The target was biliverdin-producing heme oxygenase.

Target sequence: MNSIPPILVELRAATMALHRRLDTRLPFSRMDLALYRELMSAYYGFYHPLERALAPWGEIISDLEWGRRSKTPYLYADLLALGLKDAHIDALPMCPELPAITSVAEAFGALYVLEGATLGGQVLRNLIEIKIGVGSTNGGAFMNVYGVETSALWQRFLECLYRLQAPAERLAAVNVGASTFLCFEQWLDRCEVLR

Starting binder sequence: SREELIKLLKDARKFIKKNIKDEKEREELLKLIDKIIDLLEDGDDDDDENVKKIKKRAEELYEVVDDVDFEYRTGLFAVVQVILDYFD

Every structure and binding effect described here was predicted by computation, and none was measured.

The starting binder served as the first reference, and against it p.Phe70Ala/p.Arg73Lys weakened predicted binding. On binder helix 4, the Phe70 ring had rested against target His19, Tyr112, Val113, Gly116, Ala117 and Phe181, whereas alanine reached only His19. Lys73 kept its positive charge but lost arginine's salt bridge to target Asp23. Either loss could have contributed.

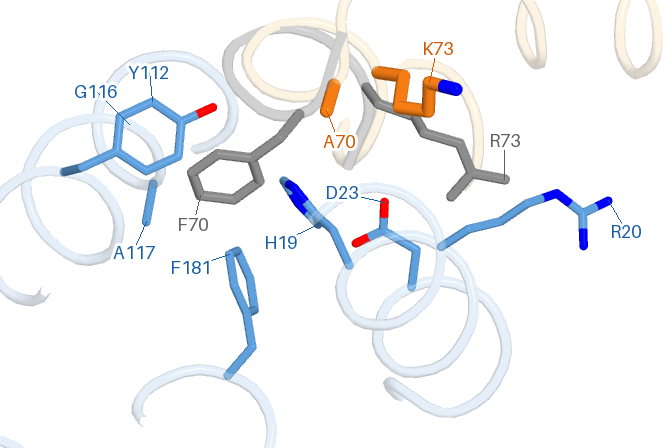
The p.Phe70Ala/p.Arg73Lys sites near target His19, Asp23 and Tyr112, with old side chains gray, new ones orange and target residues blue. Only one of the repeated predictions is pictured each time, with dashes for its possible hydrogen bonds; the text follows the consensus of the predictions, so the two can differ.

The variant p.Glu71Ser/p.Tyr72Glu was less likely to bind, by the model. Binder Glu71 had formed a salt bridge with target Arg12 and a hydrogen bond with Tyr112, while lying against Gly116, Leu119 and Trp154. Serine, short and uncharged, retained only Gly116. Next door, glutamate gave up tyrosine's contact with target Leu119.

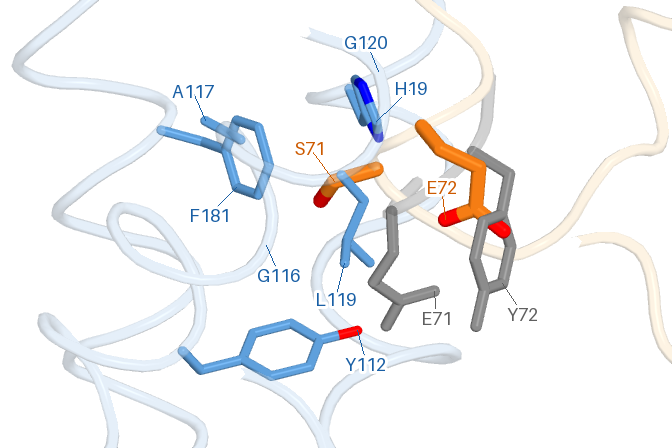
The p.Glu71Ser/p.Tyr72Glu sites with target Tyr112, Gly116 and Leu119.

Predicted binding fell sharply with p.Phe15Leu/p.Phe77Gly. Phe15, on binder helix 1, had covered target Leu119, Gly120 and Val123, but the smaller leucine met only Val123. Glycine removed the helix 4 ring that had leaned on target Asp23 and Thr24. The lost packing probably mattered, and glycine's flexibility may also have loosened the helix.

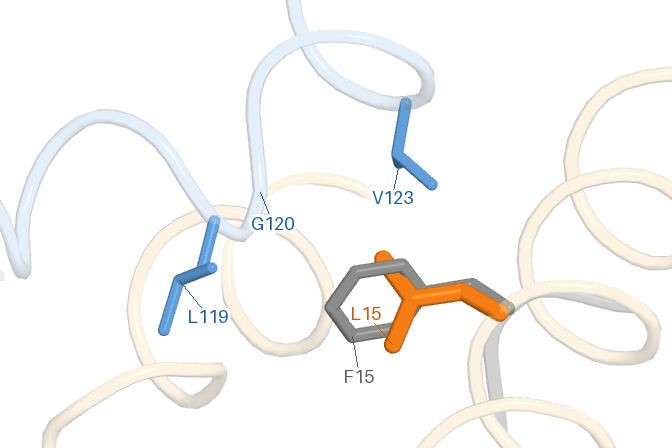
The p.Phe15Leu site with target Leu119, Gly120 and Val123.

With p.Arg73His/p.Gln81Met, predicted binding was essentially unchanged, and the reference stayed. Binder His73 replaced the salt bridge to target Asp23 with a hydrogen bond and no longer held a positive charge beside target Arg20, so a loss and a gain may have balanced. Binder position 81 only grazed the target with either side chain.

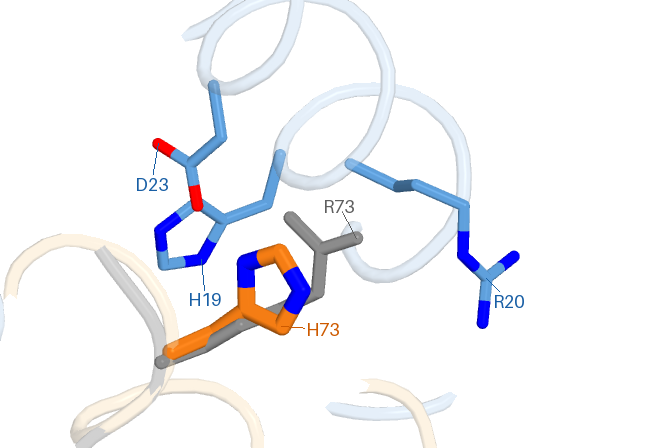
The p.Arg73His site with target His19, Arg20 and Asp23.

The pair p.Asp67Glu/p.Asp88Met was predicted to be harmless but brought no gain. On binder helix 3, the longer glutamate preserved the salt bridge to target Arg20, suggesting some latitude in where the acid sat. Residue 88, at the binder's C terminus, made no lasting contact before or after.

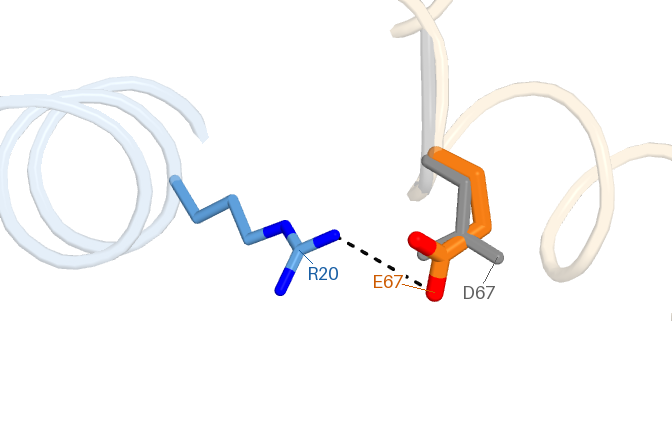
The p.Asp67Glu site with target Arg20.

The model judged p.Glu71Ile/p.Tyr72Ile/p.Gln81His very harmful. Binder Ile71 still lay against target Gly116, Leu119 and Trp154, but a hydrocarbon could not pair with Arg12 or hydrogen-bond to Tyr112. Binder Ile72 and His81 only brushed the target. Although the mutations came together, the result suggested that nonpolar bulk could not replace glutamate's polar interactions.

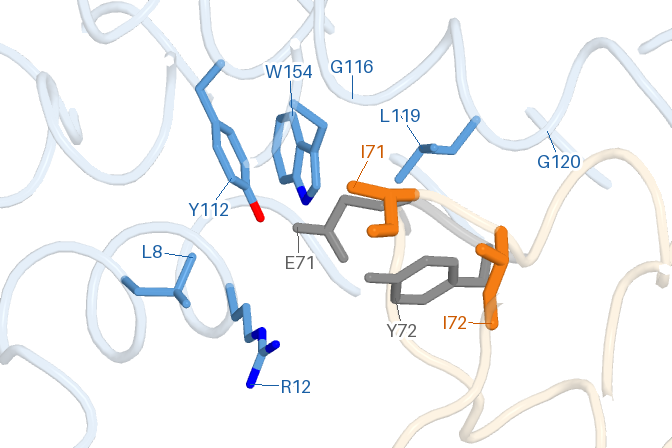
The p.Glu71Ile/p.Tyr72Ile sites with target Arg12, Tyr112, Leu119 and Trp154.

Combining p.Asn19Tyr/p.Glu41Lys/p.Tyr72Gln left predicted binding about level. On binder helix 1, Asn19 had scarcely reached target Ser151, while tyrosine settled against both Ser151 and Leu119. Binder Gln72 meanwhile lost its own contact with Leu119, perhaps cancelling that gain. The charge reversal on binder helix 2 lay outside the interface.

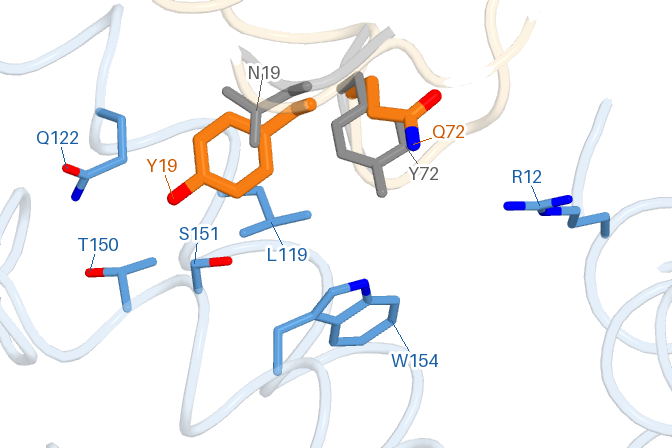
The p.Asn19Tyr/p.Tyr72Gln sites with target Arg12, Leu119 and Ser151.

For p.Glu4Thr/p.Lys7Tyr/p.Asp69Gly, the predicted effect was neutral. Both new side chains near the start of binder helix 1 rested on target Ile130, as the old ones had. Glycine in the binder loop before helix 4 gave up a salt bridge to target Arg12. That bridge may have been dispensable because binder Glu71 also paired with this arginine.

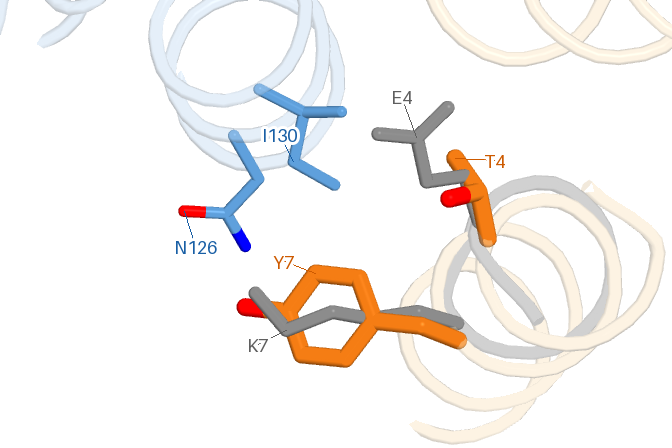
The p.Glu4Thr/p.Lys7Tyr sites with target Asn126 and Ile130.

Much weaker predicted binding followed p.Asn19Ile/p.Gly75Arg/p.Val82Thr. Binder Gly75 had sat just off target Gly120, Val123 and Leu124. Arginine pressed against them and hydrogen-bonded to the backbone of target Ala117 and Leu119, while binder Phe70 lost part of its packing. Forcing a long, charged side chain into this tight, nonpolar spot may have cost more than the new bonds returned. Binder Thr82 also lost valine's contact with target Ser29, and Ile19 remained marginal.

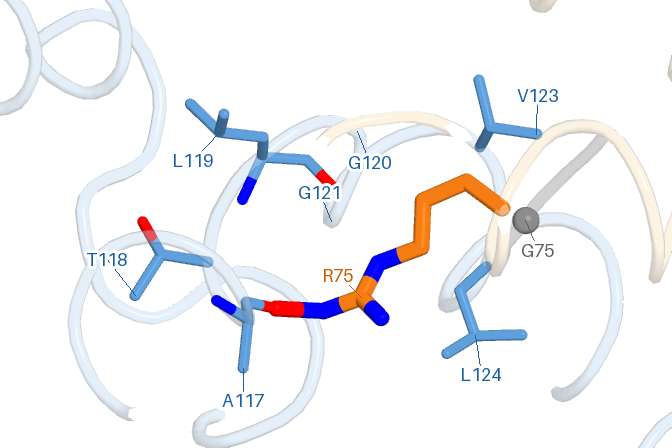
The p.Gly75Arg site with target Ala117, Leu119, Gly120, Val123 and Leu124.

Predicted binding was stronger with p.Asp11His/p.Phe70Pro, which became the reference. Binder Pro70 gave up most of phenylalanine's contacts, but nestled against target Arg12 and His19 and made a backbone hydrogen bond to His19. Proline often suits the first turn of a helix, and its rigidity may have steadied the start of helix 4. Binder His11 stayed against target Asn126, without aspartate's hydrogen bond in this model. Neither mutation was tested alone, so the credit belonged to the pair.

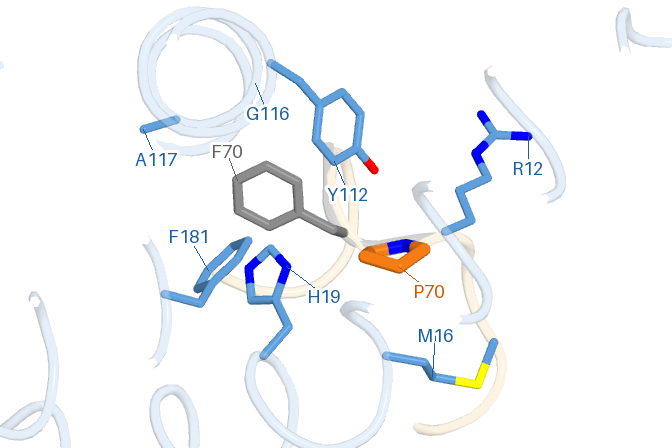
The p.Phe70Pro site with target Arg12, His19, Tyr112 and Phe181.

Against this new reference, p.Lys7Met/p.Pro70Ala/p.Asp85Ile was predicted to be harmful. Binder Ala70 lost proline's contact with target Arg12 and the backbone bond to His19. Near the end of binder helix 4, Ile85 still touched target Ser29 and Arg30 but could not reproduce aspartate's hydrogen bond and salt bridge to them. Binder Met7 simply kept the contact with target Ile130.

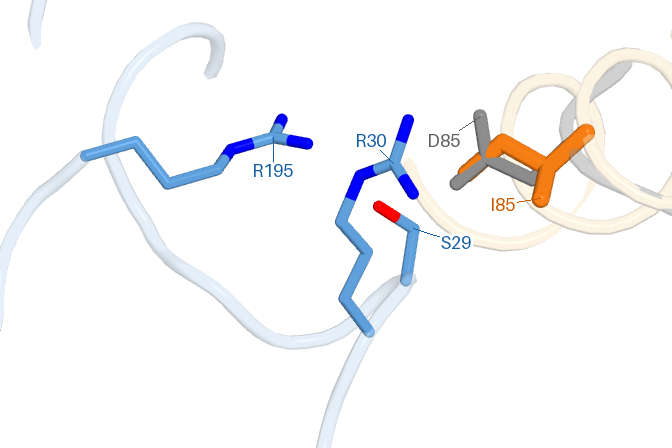
The p.Asp85Ile site with target Ser29, Arg30 and Arg195.

The binder carrying p.Glu4Tyr/p.Pro70Val was less likely to bind, according to the model. Its Tyr4 remained on target Ile130, and its Val70 kept the backbone bond to target His19 while exchanging Arg12 for Met16. Such modest contact changes did not clearly explain the decline, though it fitted the idea that proline's constrained backbone was useful.

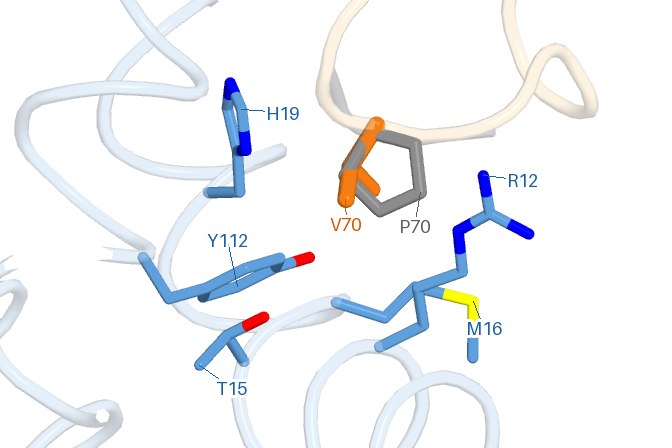
The p.Pro70Val site with target Arg12, Met16 and His19.

The variant p.Asn19Trp/p.Val79Ala/p.Gln81Met strengthened predicted binding and was carried forward as the reference. Binder Trp19 spread across target Leu119, Thr150, Ser151 and Trp154, a patch that asparagine had hardly reached. Binder positions 79 and 81 stayed at the margin of the interface. The broad indole ring, covering more than tyrosine or isoleucine had, was the likeliest cause, although no variant isolated it.

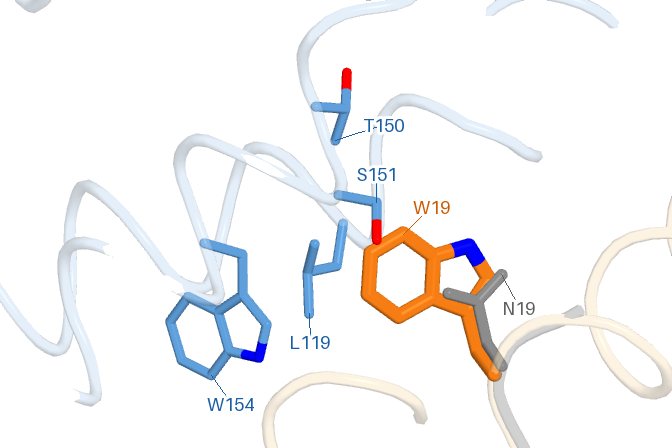
The p.Asn19Trp site with target Leu119, Thr150, Ser151 and Trp154.

Little changed in predicted binding with p.Tyr72Leu/p.Arg73His/p.Asp88Ala, so it was not kept. Binder Leu72 maintained the contact with target Leu119, suggesting that an aromatic ring was unnecessary there. Binder His73 again hydrogen-bonded to target Asp23 in place of the salt bridge, and Ala88 lost only a glancing contact with target Arg30.

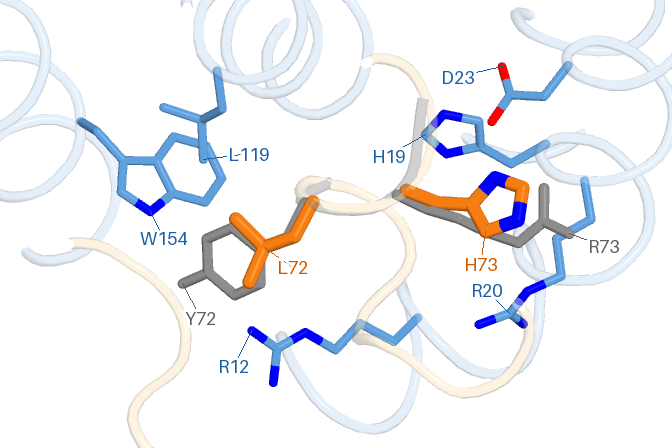
The p.Tyr72Leu/p.Arg73His sites with target Arg20, Asp23 and Leu119.

A large drop in predicted binding came with p.Glu4Trp/p.Phe15Met/p.Phe77Leu. In the reference, binder Phe15 lay against target Gln122 and Val123, but methionine held only Val123. Binder Trp19 shifted toward those residues and left target Thr150, Ser151 and Trp154, hinting that the phenyl ring had helped position it. Binder Leu77 also lost target Thr24, and any benefit from Trp4 reaching target Lys131 was outweighed.

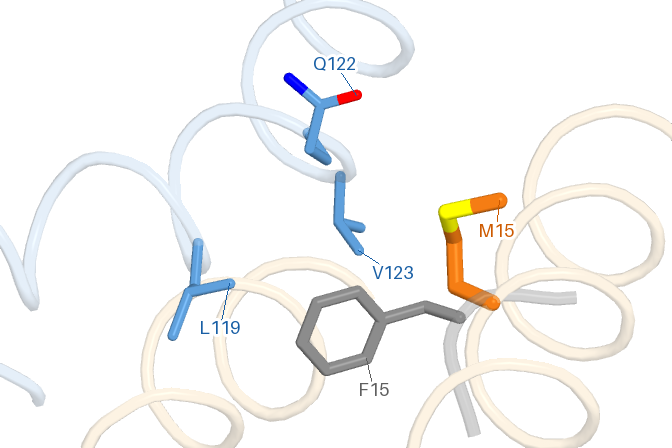
The p.Phe15Met site with target Leu119, Gln122 and Val123.

By the model, p.Phe15Ala/p.Glu71Asp was far less likely to bind. Binder Ala15 hardly reached target Gln122 and Val123, and the neighboring binder Trp19 lost target Leu119 and Trp154. Binder Asp71 kept the negative charge but, one methylene shorter, made neither the salt bridge to target Arg12 nor the hydrogen bond to Tyr112. Reach appeared to matter as well as charge.

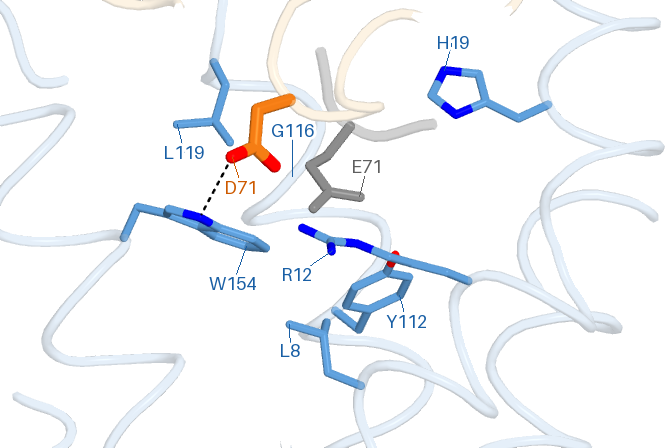
The p.Glu71Asp site with target Arg12, Tyr112, Leu119 and Trp154.

The model registered no real change in binding for p.Arg73Thr/p.Phe77Leu, and the reference stood. Binder Thr73 hydrogen-bonded to target Asp23, as histidine had, and Leu77 this time touched both target Asp23 and Thr24. This tolerance of leucine pointed to position 15, or possibly position 4, as the source of the loss in the earlier variant containing Leu77.

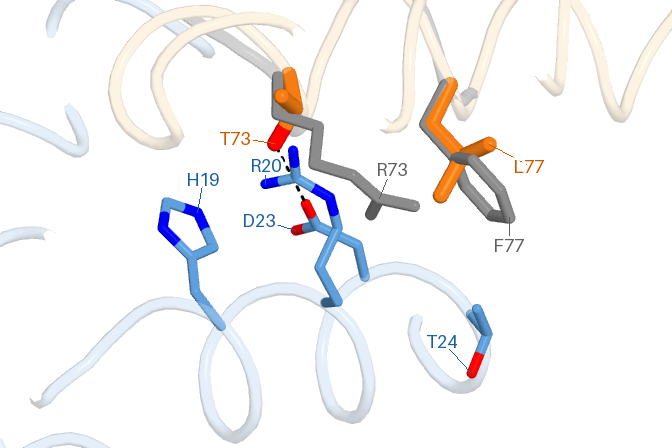
The p.Arg73Thr/p.Phe77Leu sites with target Arg20, Asp23 and Thr24.

The best design overall carried p.Asp11His/p.Asn19Trp/p.Phe70Pro/p.Val79Ala/p.Gln81Met. Its predicted binding was stronger than the starting binder's, and its interface was modelled with confidence.

Final binder sequence: SREELIKLLKHARKFIKKWIKDEKEREELLKLIDKIIDLLEDGDDDDDENVKKIKKRAEELYEVVDDVDPEYRTGLFAAVMVILDYFD

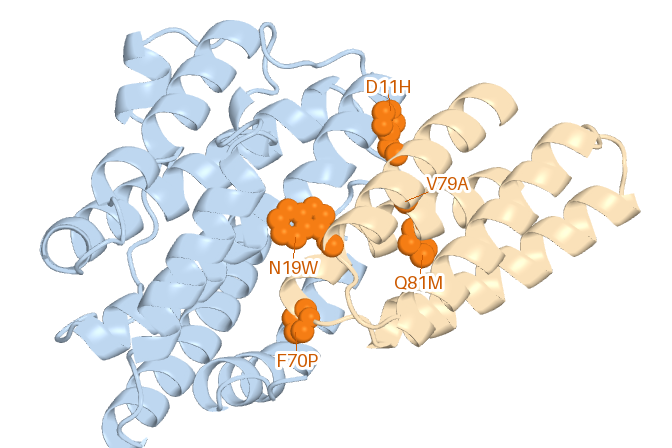
The final complex, with the target pale blue, the binder pale orange and side chains differing from the start as orange spheres.

For this target, the predictions favored an interface carried mainly by binder helices 1 and 4, though every inference rested on mutations made in combination. On helix 1, they favored large aromatics: Phe15 against target Gln122 and Val123, and Trp19 across target Leu119, Thr150, Ser151 and Trp154. On helix 4, they favored a rigid Pro70 beside target His19, introduced together with binder His11, and a Glu71 long enough to engage target Arg12 and Tyr112. An acid at binder position 85 suited target Ser29 and Arg30, on thinner evidence.

Other binder positions were more forgiving. Position 73 accepted arginine, histidine or threonine as a partner for target Asp23, position 77 accepted phenylalanine or leucine, and position 67 took either acid opposite target Arg20. The changes to avoid, by these predictions, were replacing the ring at binder position 15, shortening or neutralizing Glu71, exchanging Pro70 for alanine or valine, stripping the side chain from position 77, and crowding position 75 with a large charged residue.